Antibody Fv design against an acyl carrier protein

A phenylalanine flanked by glutamates marks this acidic, largely helical site on an acyl carrier protein from Bdellovibrionota. Every structure and outcome described here is computed, not measured.

Target: MVQEELISKINVTLSEEFELPIEKLTSEAHLVDDLGLDSLDAVDMLVHIEDELGMKLDVEKVQHARTLGDIYKLIGEVSSDSN

Starting Fv: VH: QVQLVQSGAEVKKPGSSVKVSCKASGYTFTSYRMHWVRQAPGQGLEWIGYILLVLDTIEYNQKFKDKATITADESTNTAYMELSSLRSEDTAVYYCARLGGRSAYWGQGTLVTVSS VL: DIQMTQSPSTLSASVGDRVTITCSASSSVKFLHWYQQKPGKAPKLLIYTASRLASGVPARFSGSGSGTEFTLTISSLQPDDFATYYCHQSSRHSQTFGQGTKVEVK

Modelled complex:
Amino acid sequence: MVQEELISKINVTLSEEFELPIEKLTSEAHLVDDLGLDSLDAVDMLVHIEDELGMKLDVEKVQHARTLGDIYKLIGEVSSDSN
Amino acid sequence: QVQLVQSGAEVKKPGSSVKVSCKASGYTFTSYRMHWVRQAPGQGLEWIGYILLVLDTIEYNQKFKDKATITADESTNTAYMELSSLRSEDTAVYYCARLGGRSAYWGQGTLVTVSS
Amino acid sequence: DIQMTQSPSTLSASVGDRVTITCSASSSVKFLHWYQQKPGKAPKLLIYTASRLASGVPARFSGSGSGTEFTLTISSLQPDDFATYYCHQSSRHSQTFGQGTKVEVK
Repeated sequence: MVQEELISKINVTLSEEFELPIEKLTSEAHLVDDLGLDSLDAVDMLVHIEDELGMKLDVEKVQHARTLGDIYKLIGEVSSDSN
Repeated sequence: QVQLVQSGAEVKKPGSSVKVSCKASGYTFTSYRMHWVRQAPGQGLEWIGYILLVLDTIEYNQKFKDKATITADESTNTAYMELSSLRSEDTAVYYCARLGGRSAYWGQGTLVTVSS
Repeated sequence: DIQMTQSPSTLSASVGDRVTITCSASSSVKFLHWYQQKPGKAPKLLIYTASRLASGVPARFSGSGSGTEFTLTISSLQPDDFATYYCHQSSRHSQTFGQGTKVEVK
């Protein structure tokens, strides 16, 4: 799965499950300050992304992410390893 | 103010086809799955499938794979579902819906009646 | 294919009663939702992700459960609550509704 496809699937997941405008979903967006996602949202985000991509993620790494770009990097790492 | 507005009721003969439309407004049409769900009279809800334009993806419930064809027109923000080879068992209200997360948005439903 | 079975299929109740509806899945479910539907109307979301109350839904509605067993509870039934209720499981590849539970006046 190419990086752009991963990003698109993550962004669709966030738009659908958290009602976030697609135009706010950038690598620089701060999960809390820009997107309004709290710690419960982080866990929900993890479960929904795992479902969309068919992979497992480390919950602790997701909870330490500060920006959406951090999420993209984390998922790119897991996708490369699990191939 | 998400709105899903469907085409009007249809009365059809067995063996014919019908195309139901669903015009979306109030959100970025290409970025959300548009689902189709039917409900036969006095029966429960059955999922038919969805279309997701940003990922160029269409998924069908296996039961409806040879019955329904889902398409969309991005320029008009309209999803379509065509039913072929209609039978009396296809008489139902057909809904379009944007499902997922904290909210669900449903069209008003389109009654398709198949009778001789 | 996940099968969703609701119990009971029909329930007779009076205003003020505590109402409990169950939903059993043939295999583990990640996302379970509850809908209310009145005749001639589209379904209305009540509970998402097993236990979270949708916007504008009265606090007398609650949901619980995980895995294969889920419950919708109405703590004190109101006249507006006579309707049919559906559980709904969702995933990227599958959407499945229970057969419905009709809550009707006793």

Numbering is sequential along each chain. Binder residues are marked VH or VL, and unmarked residues are the target's. Each candidate is built from and compared with the reference, the best design so far.

1. Q: VH S31 grazes V12, E16 and I22, while VH Y32 rests against S15 and E16. What does VH S31R/Y32F do? A: It is predicted to destabilize the complex greatly. No reliable pose emerges, so the added charge and the lost hydroxyl cannot be judged separately.

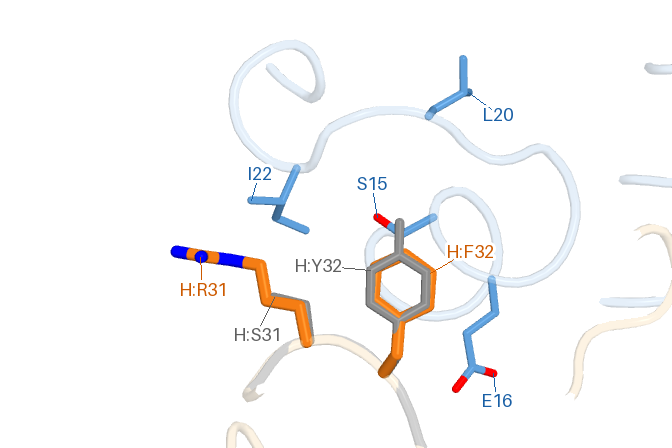
VH S31R/Y32F overlaid on the reference near S15, E16 and I22, with old side chains gray, new ones orange and target residues blue. Dashes in these pictures mark polar contacts in a single prediction; only those that persist from model to model count as bonds in the text.

2. Q: VH L52 touches V12, and VH R98 forms a salt bridge with E19. How does VH L52F/R98Y fare? A: Predicted affinity falls steeply. The binding geometry is uncertain, but tyrosine cannot supply the charge that pairs with E19, which may contribute.

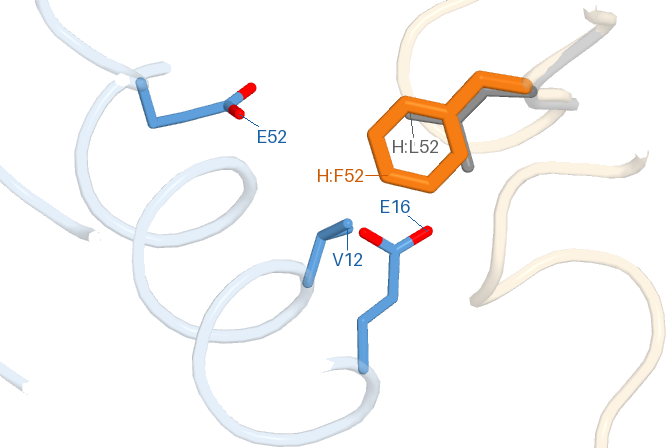
VH L52F overlaid on the reference near V12, E16 and E52.

3. Q: VH R98 pairs with E19, and VL F31 lies against V47, H48 and D51. What follows from VH R98K/VL F31Y? A: Predicted binding is reduced, with no dependable pose. Both substitutions are conservative, suggesting that at least one position needs more than similar chemistry.

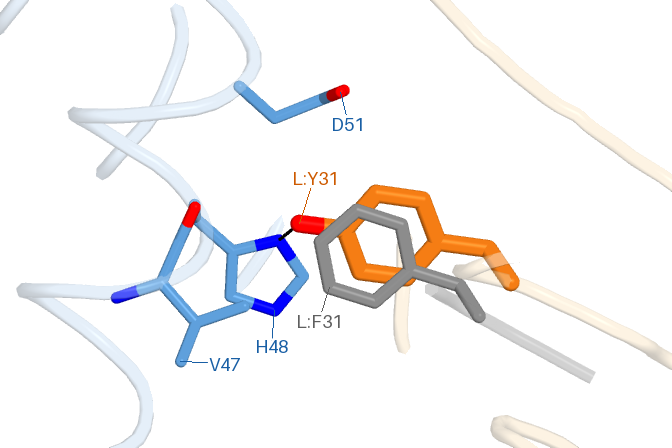
VL F31Y near V47, H48 and D51.

4. Q: VH Y105 hydrogen-bonds to E19, and VL F31 covers V47, H48 and D51. What about VH Y105D/VL F31L? A: The predicted effect is strongly negative. The model cannot place the Fv with confidence; aspartate may repel E19, and leucine lacks the flat ring.

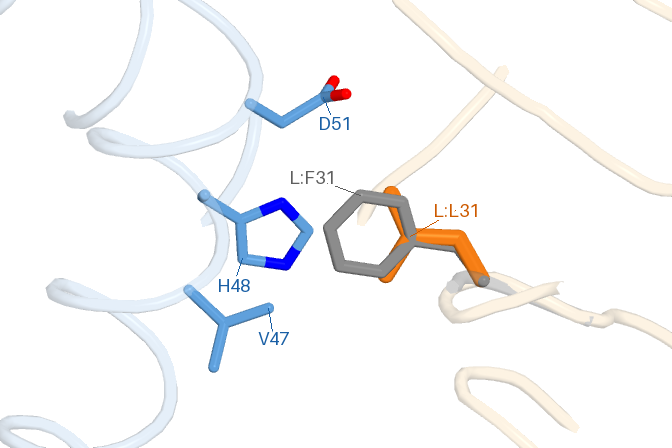
VL F31L overlaid on the reference near V47, H48 and D51.

5. Q: VH Y32 touches S15 and E16. VH R33 holds E16 through packing and a backbone hydrogen bond, and forms salt bridges with E16 and E52. What does VH Y32H/R33I bring? A: It is predicted to weaken binding severely. The pose is unresolved, though losing the charge between two glutamates is a plausible cause.

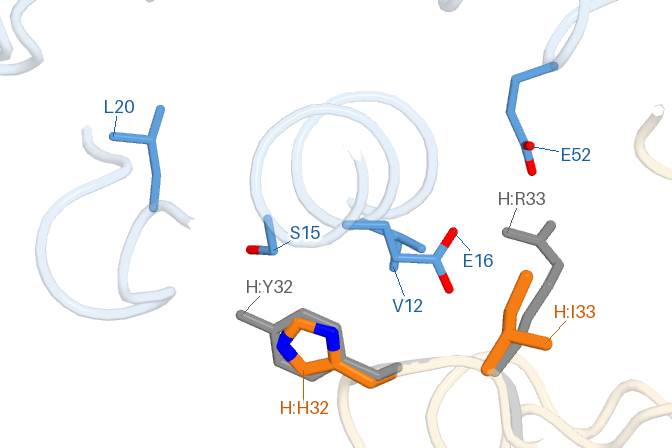
VH Y32H/R33I overlaid on the reference near S15, E16 and E52.

6. Q: VH R33 bridges E16 and E52, while VH R102 leans on F18 and pairs with D41. How does VH R33K/R102K compare? A: Predicted affinity falls. VH K33 retains only the E52 salt bridge, and VH K102 loses both partners. Arginine's broad guanidinium group probably spans neighboring residues better than lysine's amine.

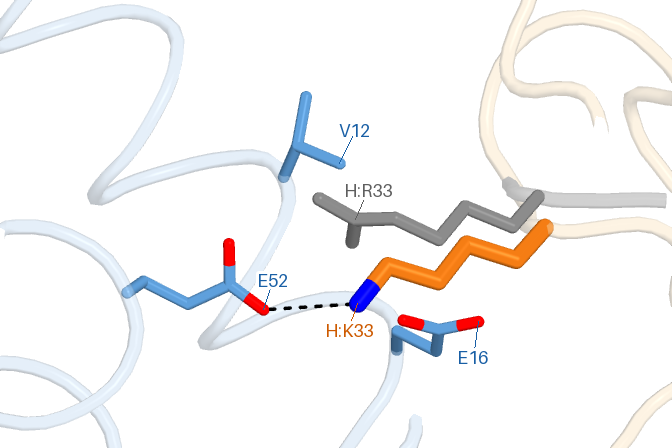
VH R33K near V12, E16 and E52.

7. Q: VH S31 skims V12, E16 and I22, and VH R33 pairs with E16 and E52. What happens with VH S31Y/R33V? A: Predicted binding is greatly reduced, and no trustworthy pose results. As in candidate 5, the loss of VH R33 is a suspect, though a second substitution accompanies it.

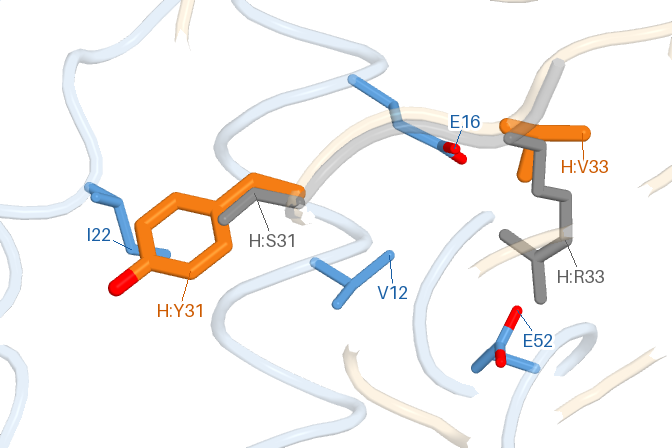
VH S31Y/R33V overlaid on the reference near V12, E16, I22 and E52.

8. Q: VH G101 makes a backbone hydrogen bond to E17, and VL A54 has no lasting target contact. What does VH G101S/VL A54Q do? A: It is predicted to stabilize the complex and becomes the reference. VH S101 keeps that bond and adds others to E17's side chain and backbone. VL Q54 stays off the target, so the serine is the likelier contributor, although neither is tested alone.

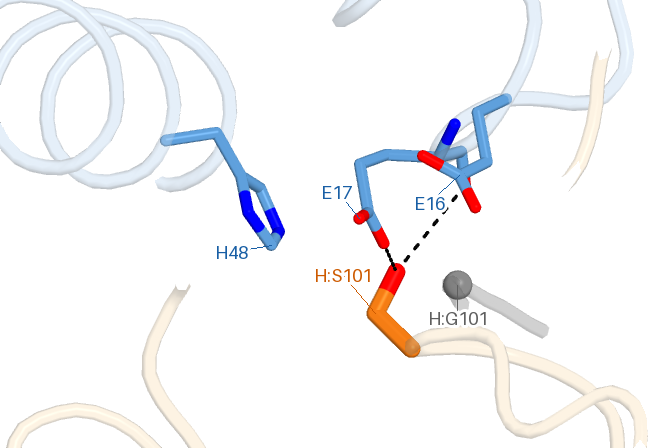
VH G101S near E16, E17 and H48.

9. Q: VH G100 brushes E17, and VL F31 now sits on V47 and H48. What comes of VH G100Y/VL F31W? A: Predicted affinity drops sharply, leaving no credible pose. Either larger side chain might crowd the interface, or the VH loop may need glycine's flexibility.

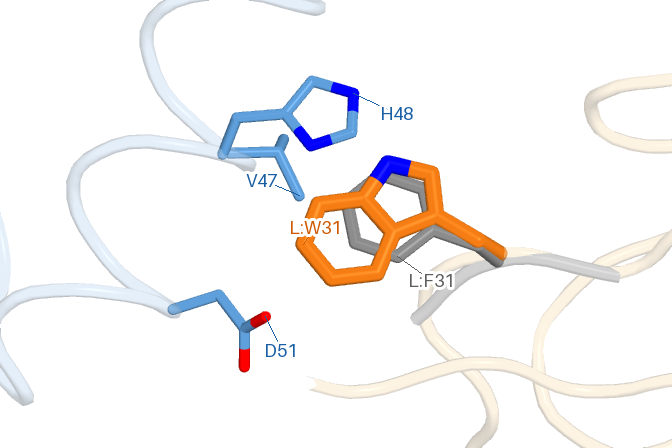
VL F31W overlaid on the reference near V47, H48 and D51.

10. Q: VH R33 pairs with E16 and E52, while VL S91 hardly reaches D51. How does VH R33M/VL S91R fare? A: The predicted effect is negative. VH M33 preserves the packing and backbone bond at E16 but neither salt bridge. New bridges from VL R91 to D51 and VL R92 to E16 apparently fail to compensate.

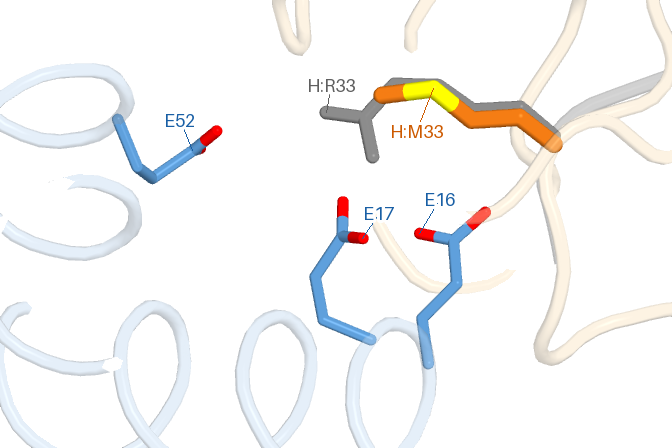
VH R33M near E16, E17 and E52.

11. Q: VH L55 touches V12, and VL F31 touches V47 and H48. What about VH L55V/VL F31I? A: The pair is predicted to weaken binding. VL I31 contacts V47, H48 and D51, but VH V55 and its neighbor VH V54 lose V12. Valine may be too short, or isoleucine a poor replacement for the ring.

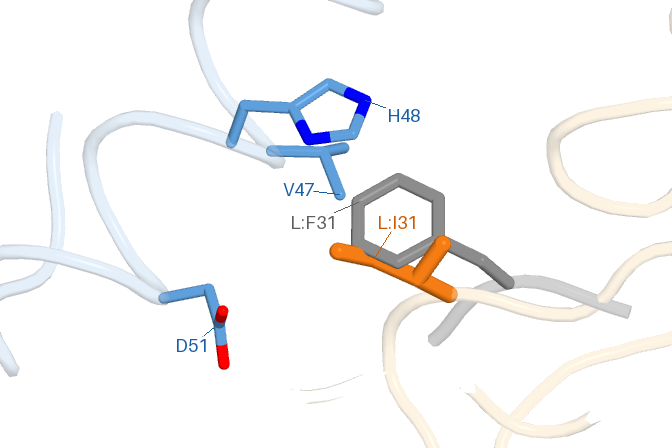
VL F31I near V47, H48 and D51.

12. Q: VH S101 hydrogen-bonds to E17, and VL R52 pairs with D44. What follows from VH S101K/VL R52K? A: Predicted binding is reduced. VL K52 keeps its salt bridge, while VH K101 gains one with E17 and lies against H48. Serine's lost hydrogen bonds may matter more than added charge, but the contacts do not settle this.

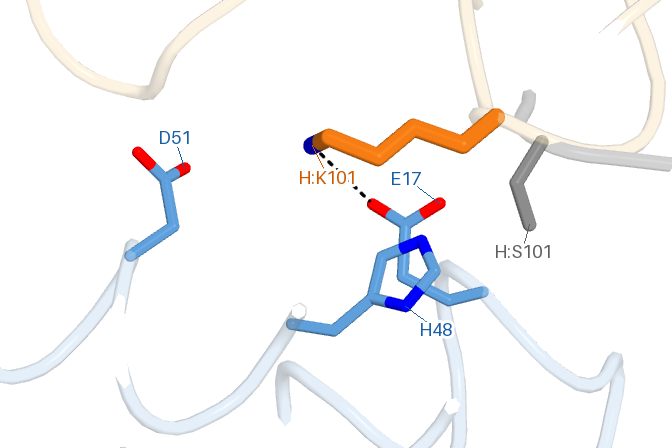
VH S101K near E17, H48 and D51.

13. Q: VH R102 engages F18 and D41, and VL R52 engages D44. What does VH R102K/VL R52K bring? A: Predicted affinity falls, although both lysines keep those contacts. VH S101 and VL R92 each lose a hydrogen bond to the target backbone, but the cause remains unclear.

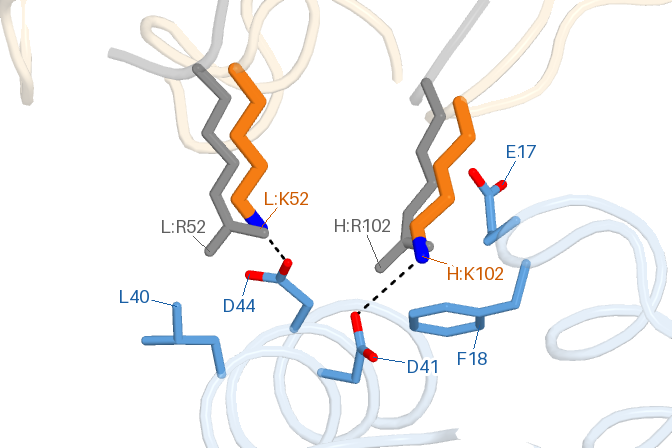
VH R102K/VL R52K near F18, D41 and D44.

14. Q: VH R102 meets F18 and D41, while VL F31 meets V47 and H48. How does VH R102W/VL F31G compare? A: It is predicted to destabilize the complex severely. No convincing pose appears, perhaps because a salt bridge and a packing ring are removed together.

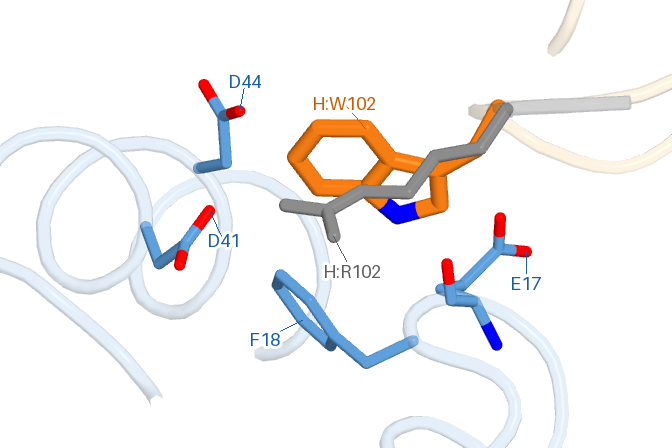
VH R102W overlaid on the reference near F18, D41 and D44.

15. Q: VL K30 forms a salt bridge with D51, and VL R92 hydrogen-bonds to D51 and E52. What happens with VL K30N/R92S? A: Predicted binding is essentially unchanged, and the reference stays. VL N30 touches V47, while VL S92 adds hydrogen bonds to D51. These may offset the lost bridge, so neither charge seems essential.

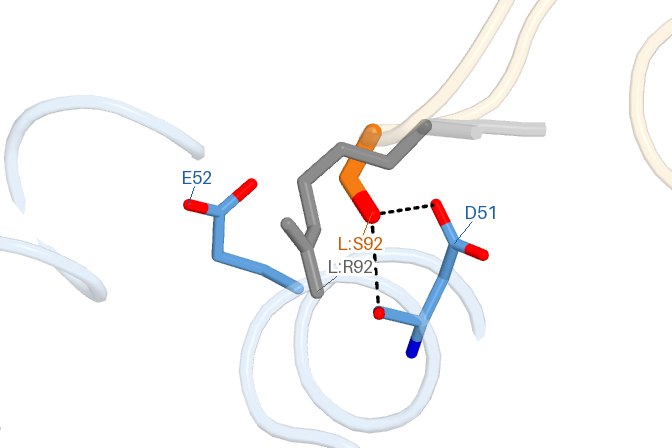
VL R92S near D51 and E52.

16. Q: VH S31 only grazes E16, and VH S103 hydrogen-bonds to E19. What comes of VH S31W/S103A? A: Predicted affinity rises, and both substitutions carry forward. VH W31 spreads over S8, V12 and I22, plausibly burying nonpolar surface that serine leaves open. VH A103 rests against E19, which regains a hydrogen bond from VH Y105. Each substitution's share is unknown.

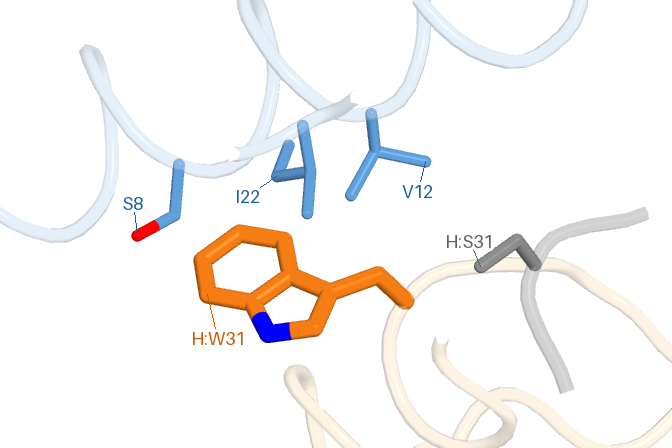
VH S31W near S8, V12 and I22.

17. Q: VH L52 touches V12, and VL K30 now scarcely reaches V47 and D51. What does VH L52I/VL K30L do? A: The pair is predicted to strengthen binding and becomes the reference. VH I52 stays on V12, VL L30 settles against D51, and VH L55 gains S8 and V12. Closer packing at one or both positions probably helps.

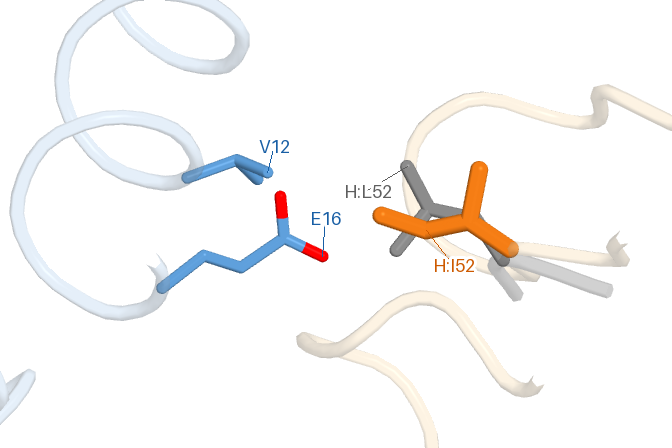
VH L52I near V12 and E16.

Candidate 17 is the best design overall, with a confidently modelled interface and predicted binding far better than at the start. It carries VH S31W/L52I/G101S/S103A and VL K30L/A54Q.

Final Fv: VH: QVQLVQSGAEVKKPGSSVKVSCKASGYTFTWYRMHWVRQAPGQGLEWIGYIILVLDTIEYNQKFKDKATITADESTNTAYMELSSLRSEDTAVYYCARLGSRAAYWGQGTLVTVSS VL: DIQMTQSPSTLSASVGDRVTITCSASSSVLFLHWYQQKPGKAPKLLIYTASRLQSGVPARFSGSGSGTEFTLTISSLQPDDFATYYCHQSSRHSQTFGQGTKVEVK

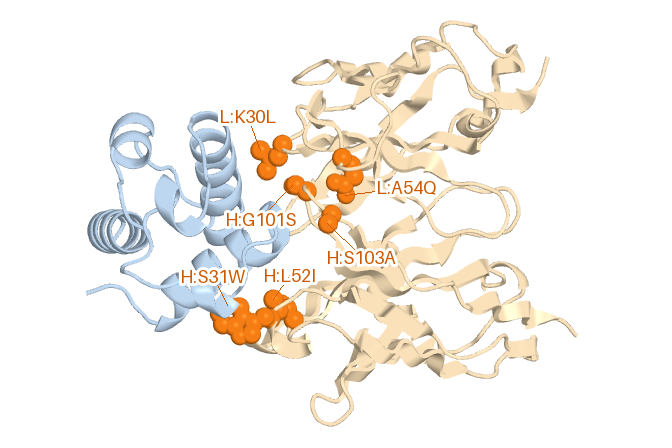
The final complex, with the target pale blue, the binder pale orange and side chains that differ from the start as orange spheres.

The predictions favor arginines at particular acidic residues: VH R33 at E16 and E52, VH R98 at E19, VH R102 at D41 beside F18, and VL R52 at D44. They also favor hydroxyl groups, from VH S101 at E17 and VH Y105 at E19. Nonpolar side chains complete the interface, with VH W31, VH I52 and VH L55 around V12, the tryptophan also covering I22, and VL F31 on V47 and H48. Near D51, uncharged side chains appear acceptable at VL positions 30 and 92.

The predictions argue against replacing those four arginines, even with lysine, against exchanging VL F31, and against assuming that another salt bridge will help an acidic target bind. Since all substitutions come in pairs, the best-supported preferences are the recurring ones, especially VH R33 and VL F31.